# A nanobody against a putative progesterone receptor of Perkinsus marinus

The target is the putative membrane associated progesterone receptor of Perkinsus marinus, possibly a single domain of it.

Target sequence: MTIPTKAGWTAAELSAYDGSNDTPILIGVKGKVYNVWTRPDFYGPGGGYHVFAGRDASRLLAKGILDEADDNGEELNKHELEQLDDWAQMFESKYPYVGTLAE

Starting nanobody, numbered sequentially along the chain: QVQLVESGGGLVQVGGSLRLSCVVSGSIFSEAIIGWYRQAPGKRREMVADIFSEGDRFYAGSVKGRFTISRDNAKKTSYLQMNNVKPEDTGVYYCRLVSGTEYWGQGTQVTVSS

A model of the two together, with the target as the first chain:
């Protein structure tokens, strides 16, 4: 039932876990991966944060944007890194850790 | 039908203060995440602040220490207190409610003048 902890989650592997067809919902944040199973209303299909599901959401969270197309690709600045750190602490505090992102 | 109505926008001088309000109807406000987003001319809409139902607050790094988000569940209202505003704070400010799906207000213009 649970997702085992795994080192090196790839983008392809993560993309299978976006809550579609009742899959687990995995989100990558700052090099770590979290199972957000407790909030399918937020992160599952149709949820307001579904854009983060099944992917490395670090840049979206750091930049405060809800659409990957809005990411201009620029290096994260000091403010964006602080913002990402705040989100990472929340994910660590609220959701089960299930491994690391592949490099 | 869920409706969000922003108010309090307008012209404000650099270094000044402004308070935005977002009144929500037609939803379970107390369990929702409430956020403020902004869109400057020629820029993408970006998060300014979020406040969770438990009271946790998150801010864009560019506004941390200057802006304060709050909520009054009895009035179904969120506030964004904007202090020490800068020209880069100019834009349309949108209230966002997440109660499962997301809902947006129509936006309120904030213009920072020197």
């Amino acid at each position: 039932m649970t997702i085992p902890t795994k080192a090196g989650w790839t983008a392809a592997e993560l993309s299978a876990y976006d809550g579609s067809n009742d899959t687990p919902i995995l989100i990558g944040v700052k090099g770590k991966v979290y199972n957000v199973w407790t909030r399918p209303d937020f992160y599952g299909p149709g949820g307001g944060y579904h854009v983060f599901a099944g992917r490395d959401a670090s840049r979206l969270l750091a930049k405060g944007i809800l659409d990957e197309a809005d990411d201009n690709g620029e290096e994260l600045n000091k403010h964006e890194l602080e913002q990402l750190d705040d989100w990472a602490q929340m994910f660590e505090s609220k959701y089960p850790y299930v491994g690391t992102l592949a490099e | 039908q869920v409706q969000l109505v922003e108010s309090g926008g307008g012209l404000v001088q650099v270094g000044g203060s402004l308070r935005l309000s977002c009144v929500v109807s037609g939803s379970i406000f107390s369990e929702a995440i409430i956020g403020w987003y902004r869109q400057a001319p020629g820029k993408r809409r970006e998060m300014v602040a979020d406040i969770f139902s438990e009271g946790d607050r998150f801010y864009a790094g560019s506004v941390k220490g200057r802006f304060t988000i709050s909520r009054d569940n009895a009035k179904k209202t969120s506030y964004l207190q904007m202090n020490n505003v800068k020209p880069e704070d100019t834009g349309v400010y949108y209230c966002r409610l997440v109660s499962g799906t997301e809902y947006w207000g129509q936006g309120t213009q904030v213009t920072v003048s020197s």

All structures and binding changes described here are computed predictions, not measurements.

## Round 1: I33L

With I33L applied, predicted binding to the target is greatly reduced. In the parent, Ile33 of CDR1 rests against the target's Phe42 and Tyr49, whereas the leucine variant cannot be placed reliably. The two side chains are isomers, which suggests that hydrophobicity alone does not satisfy this aromatic site. The starting design remains the parent.

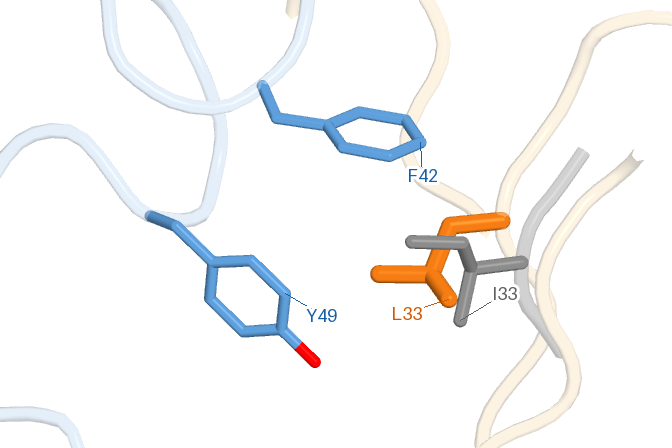
I33L beside target Phe42 and Tyr49, with the old side chain gray, the new one orange and target residues blue. Each close-up shows one of several predicted models, with close polar atoms joined by dashes; the text counts only contacts that most of the models share.

## Round 2: Y59D

With Y59D in place, modelled binding is much weaker than for the parent. Tyr59 of CDR2 only grazes the target's Gln83, yet exchanging its ring for a short carboxylate leaves no well-defined complex. So marginal a contact does not explain the loss. Tyr59 stays.

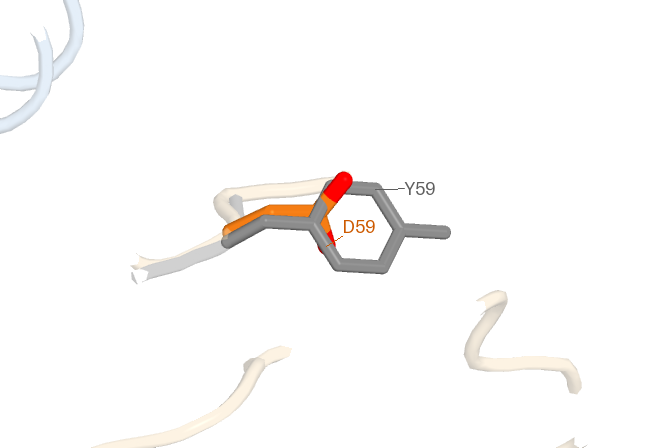
Y59D laid onto the parent's pose, with no target residue near enough to draw.

## Round 3: F52L and G100R

Together, F52L and G100R are predicted to weaken binding severely. The parent's Phe52, in CDR2, lies against target Trp87 and Met90, while Gly100 of CDR3 forms a main-chain hydrogen bond with target Gly48. The variant has no dependable binding mode. Either the lost ring or the bulk added at the glycine could be responsible, and both replacements are dropped.

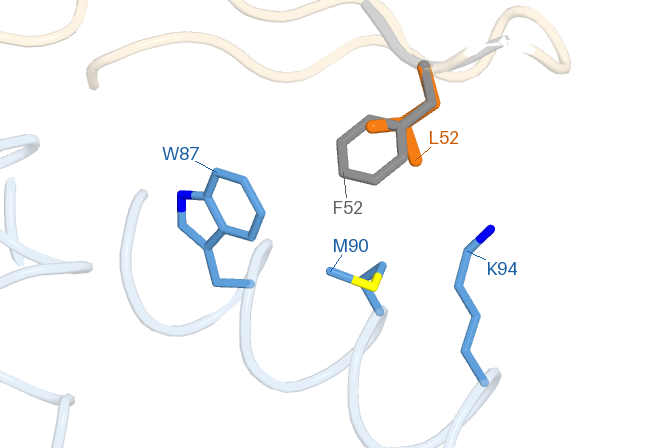
F52L laid onto the parent's pose, with target Trp87, Met90 and Lys94.

## Round 4: E54I

Carrying E54I, the nanobody is expected to bind more loosely. Glu54 of CDR2 forms a salt bridge with the target's Lys94, as does the binder's Asp56. Isoleucine cannot pair with that charge, and the variant's position becomes uncertain. The bridge probably contributes to recognition, and Glu54 is retained.

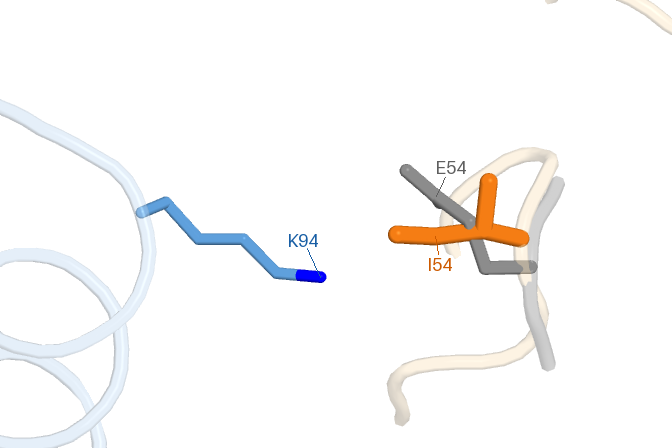
E54I beside target Lys94.

## Round 5: F52W

With F52W, the modelled association seems to improve greatly. Like phenylalanine, the tryptophan in CDR2 contacts target Trp87 and Met90, but it also reaches target Phe42 and Tyr49. The larger indole plausibly fills the space among these side chains, burying more nonpolar surface. This variant becomes the parent.

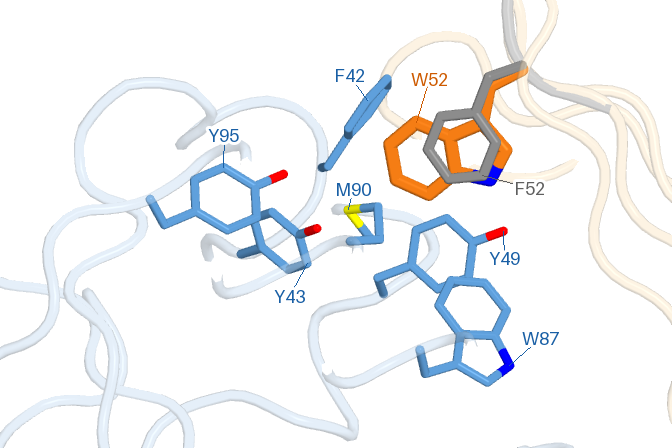
F52W among target Phe42, Tyr43, Tyr49, Trp87, Met90 and Tyr95.

## Round 6: F58L and T101R

If F58L and T101R are made, binding is predicted to be better. Leu58 of CDR2 keeps the phenylalanine's contacts with Asp86, Trp87 and Met90 on a target helix. In CDR3, Thr101 hydrogen-bonds to the backbone of target Gly46, whereas Arg101 merely brushes target Asp41 and Gly46 to Gly48.

Elsewhere, binder Lys64 gains a salt bridge to target Glu82, and binder Trp52 and Val98 come to rest on target Lys94 and Gly48, respectively. The benefit may come from this wider settling of the interface, though neither replacement can be credited alone. Both pass into the new parent.

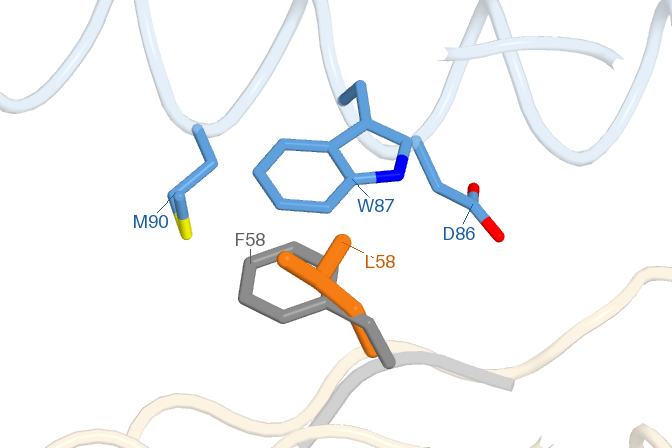
F58L against target Asp86, Trp87 and Met90.

## Round 7: L58I

With L58I applied, predicted binding is maintained. Isoleucine meets the same target residues as leucine: Asp86, Trp87 and Met90. This helical surface appears indifferent to branching, unlike the site facing binder position 33. The parent keeps Leu58.

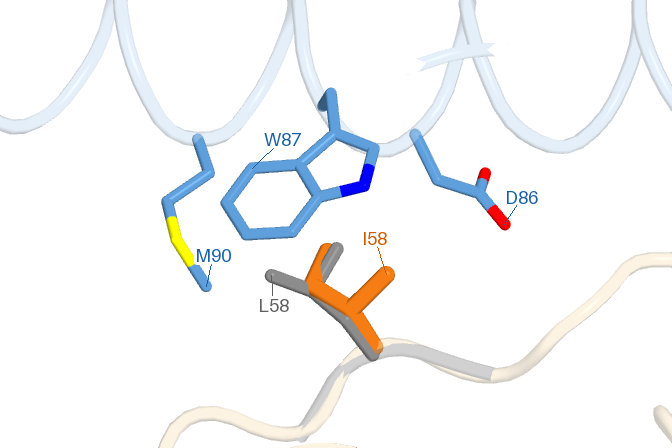
L58I against target Asp86, Trp87 and Met90.

## Round 8: I33T and R101T

With I33T and R101T in place, computed binding is about the same as for the parent. Thr33 preserves the CDR1 contacts with target Phe42 and Tyr49 and adds a hydrogen bond to the latter, which may offset its smaller nonpolar surface. Thr101, like the arginine, only skims the target's glycine loop, and the bridge from binder Lys64 to target Glu82 disappears. Neither replacement is adopted.

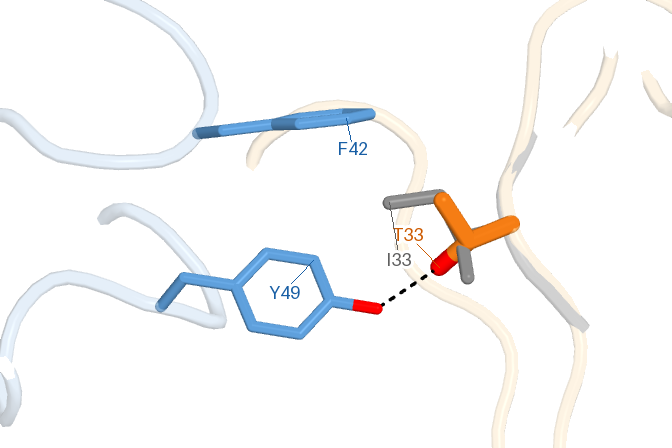
I33T beside target Phe42 and Tyr49.

## Round 9: W52Y

W52Y weakens predicted binding. The parent's Trp52 spans target Phe42, Trp87, Met90 and Lys94, while tyrosine holds only Met90. An aromatic ring is apparently not enough, and the breadth of the indole seems to be what suits this site. Trp52 remains.

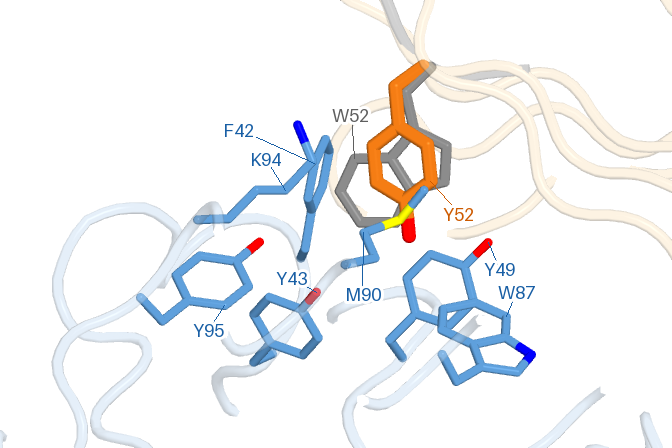
W52Y among target Phe42, Tyr43, Tyr49, Trp87, Met90, Lys94 and Tyr95.

## Round 10: W52N and R101T

Bearing W52N and R101T, the nanobody is expected to bind far more loosely. No reliable complex emerges. A small, polar asparagine is ill suited to the largely nonpolar target surface that Trp52 covers, whereas Arg101 has only glancing contacts to lose. Since R101T is tolerated in round 8, W52N is the likelier cause, although it is not tested alone. The parent stands.

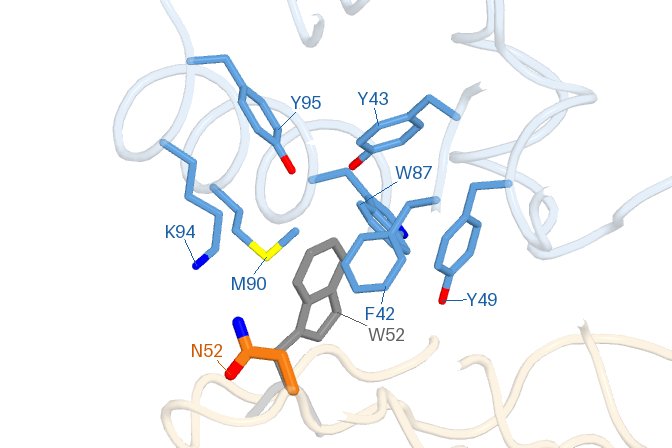
W52N laid onto the parent's pose, with target Phe42, Tyr43, Tyr49, Trp87, Met90, Lys94 and Tyr95.

## Round 11: R96Q

With R96Q, the modelled association seems to hold. Arg96 of CDR3 hydrogen-bonds to the backbone of target Gly48 and leans on target Leu66, while glutamine keeps only a faint contact with Leu66. Binder Val98 also loses its packing against target Gly48 and Tyr49.

In possible compensation, binder Glu102 meets target Gly48 and framework Arg44 forms a salt bridge with target Glu80. The replacement is not carried forward.

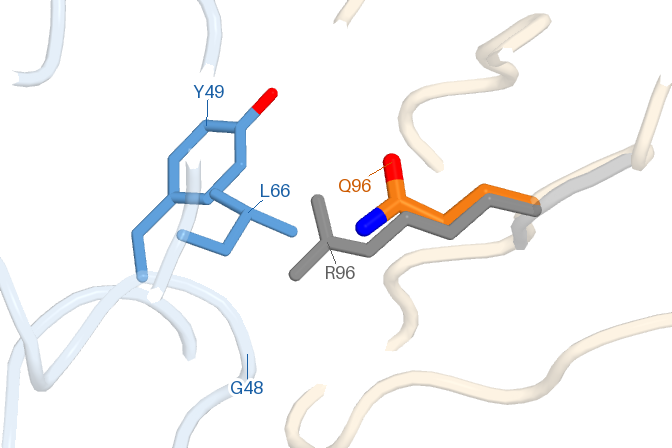
R96Q near target Gly48, Tyr49 and Leu66.

## Round 12: I33F

If I33F is made, binding is predicted to be much poorer. Phe33 still contacts target Phe42 and Tyr49, but in CDR3, Val98 parts from target Tyr49 and Gly100 loses its hydrogen bond to target Gly48. The ring may be crowding that loop out of position. A new salt bridge from binder Glu54 to target Arg39 and packing of binder Arg96 on target Gly48 do not make up the difference. Ile33 stays.

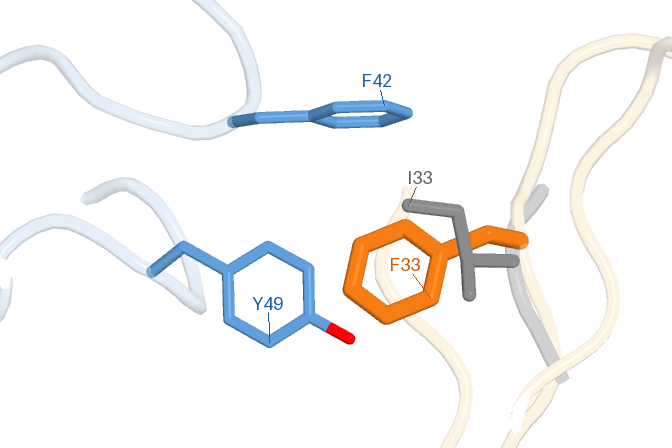
I33F beside target Phe42 and Tyr49.

## Round 13: D56Q and R96E

With D56Q and R96E applied, computed binding is sharply reduced. The variant finds no convincing placement. Glutamine removes the charge with which Asp56 of CDR2 pairs with target Lys94, and glutamate cannot donate Arg96's hydrogen bond to target Gly48. Round 11 suggests that this bond is dispensable, so the lost salt bridge, the charge reversal or both may be responsible. The parent is unchanged.

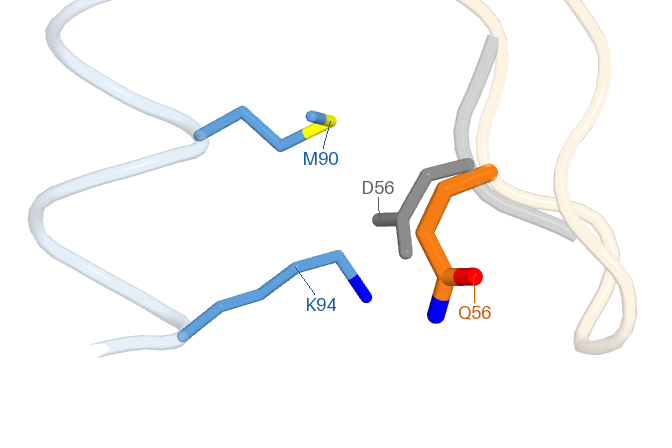
D56Q laid onto the parent's pose, with target Met90 and Lys94.

## Round 14: Y59R and G100R

With Y59R and G100R in place, modelled binding is weaker than for the parent. Arg59, like tyrosine, hardly reaches target Gln83. Arg100 exchanges the glycine's main-chain bond to target Gly48 for slight contacts with target Asp41, Gly46 and Gly47.

Binder Trp52 and Val98 both leave target Phe42, and binder Lys64 loses target Glu82, although binder Asp56 and Arg96 gain packing on target Lys94 and Gly48, respectively. A side chain at position 100 may hinder the close approach of the two backbones, but its effect is not isolated. Both replacements are discarded.

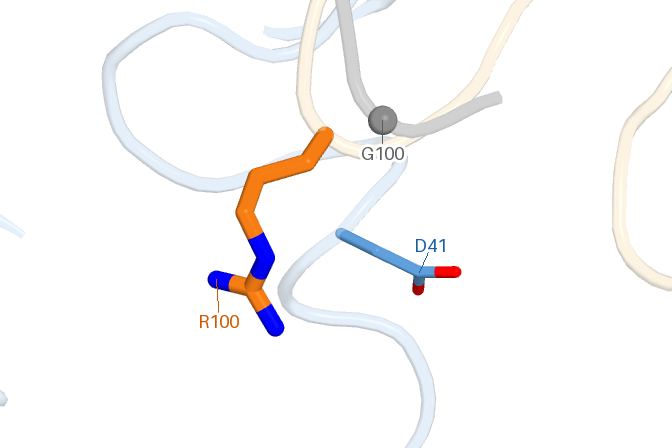
G100R near target Asp41.

## Round 15: E31R and I33N

E31R and I33N leave predicted binding essentially unchanged. In CDR1, Glu31 scarcely meets target Phe42, and Arg31 has no lasting partner. Asn33 rests on Phe42 and hydrogen-bonds to target Tyr49 instead of packing against it, while binder Asp50 loses its own bond to that tyrosine. One polar partner may simply be standing in for another. The parent is retained.

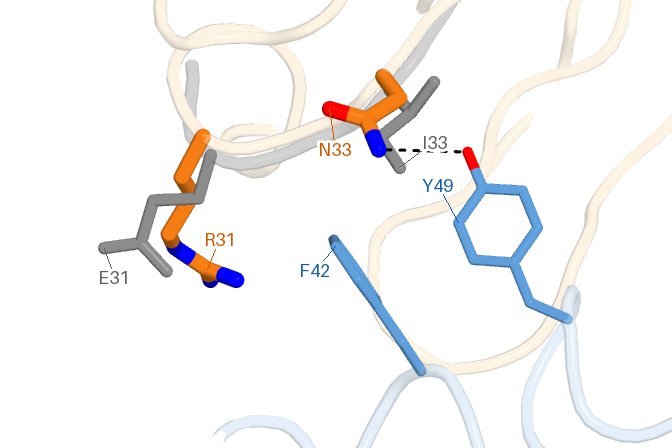
I33N and E31R with target Phe42 and Tyr49.

## Round 16: R96M

Carrying R96M, the nanobody is expected to bind much like the parent. Methionine gives up the hydrogen bond to target Gly48 and only brushes target Tyr49 and Leu66. As with glutamine, binder Glu102 takes over from Val98 against Gly48, suggesting that CDR3 can adjust to a neutral residue here. Arg96 is kept.

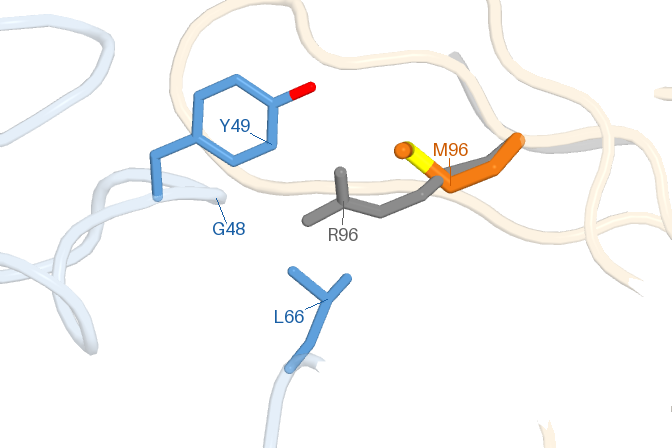
R96M near target Gly48, Tyr49 and Leu66.

## Round 17: W52I and G100Y

With W52I and G100Y, the modelled association seems to deteriorate drastically. No trustworthy arrangement of the complex remains. Isoleucine probably cannot match the indole's reach from target Phe42 to Lys94, and tyrosine adds bulk where the binder's backbone meets target Gly48. Their effects cannot be separated, and neither is adopted.

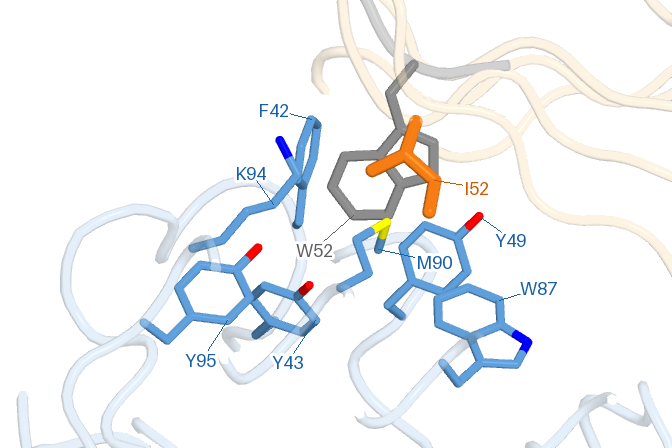
W52I laid onto the parent's pose, with target Phe42, Tyr43, Tyr49, Trp87, Met90, Lys94 and Tyr95.

## The resulting design and the target's preferences

The best design is that of round 6, carrying F52W, F58L and T101R. It is predicted to bind far better than the starting nanobody, through a confidently modelled interface.

Final sequence: QVQLVESGGGLVQVGGSLRLSCVVSGSIFSEAIIGWYRQAPGKRREMVADIWSEGDRLYAGSVKGRFTISRDNAKKTSYLQMNNVKPEDTGVYYCRLVSGREYWGQGTQVTVSS

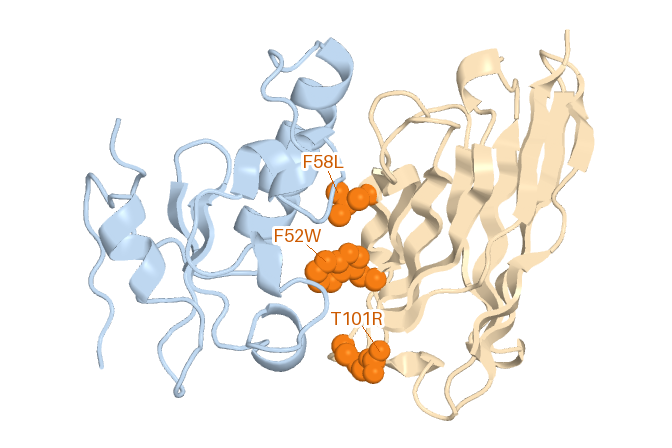
The final complex, with the target pale blue, the binder pale orange and the side chains from F52W, F58L and T101R as orange spheres.

The predictions favor, above all, tryptophan at binder position 52, linking target Phe42 to the helix bearing Trp87, Met90 and Lys94. Against that helix, they accept leucine or isoleucine at position 58 and favor keeping acidic residues at 54 and probably 56, opposite Lys94. Position 33 suits isoleucine, and also tolerates the smaller, hydrogen-bonding threonine and asparagine in the pairs tried. Glycine appears preferable at 100, where its backbone bonds to target Gly48. Position 96 accepts glutamine or methionine, and 31 and 101 seem permissive.

Untested framework residues complete the modelled interface: binder Tyr37 and Trp104 lie against target Leu66, binder Met47 against target Gly64, Gln83 and Trp87, and binder Lys64 pairs with target Glu82 and Asp86.

The predictions disfavor smaller side chains at 52, leucine or phenylalanine at 33, isoleucine at 54 and aspartate at 59. On the evidence of paired replacements only, they also discourage bulk at 100 and the combination of D56Q with R96E.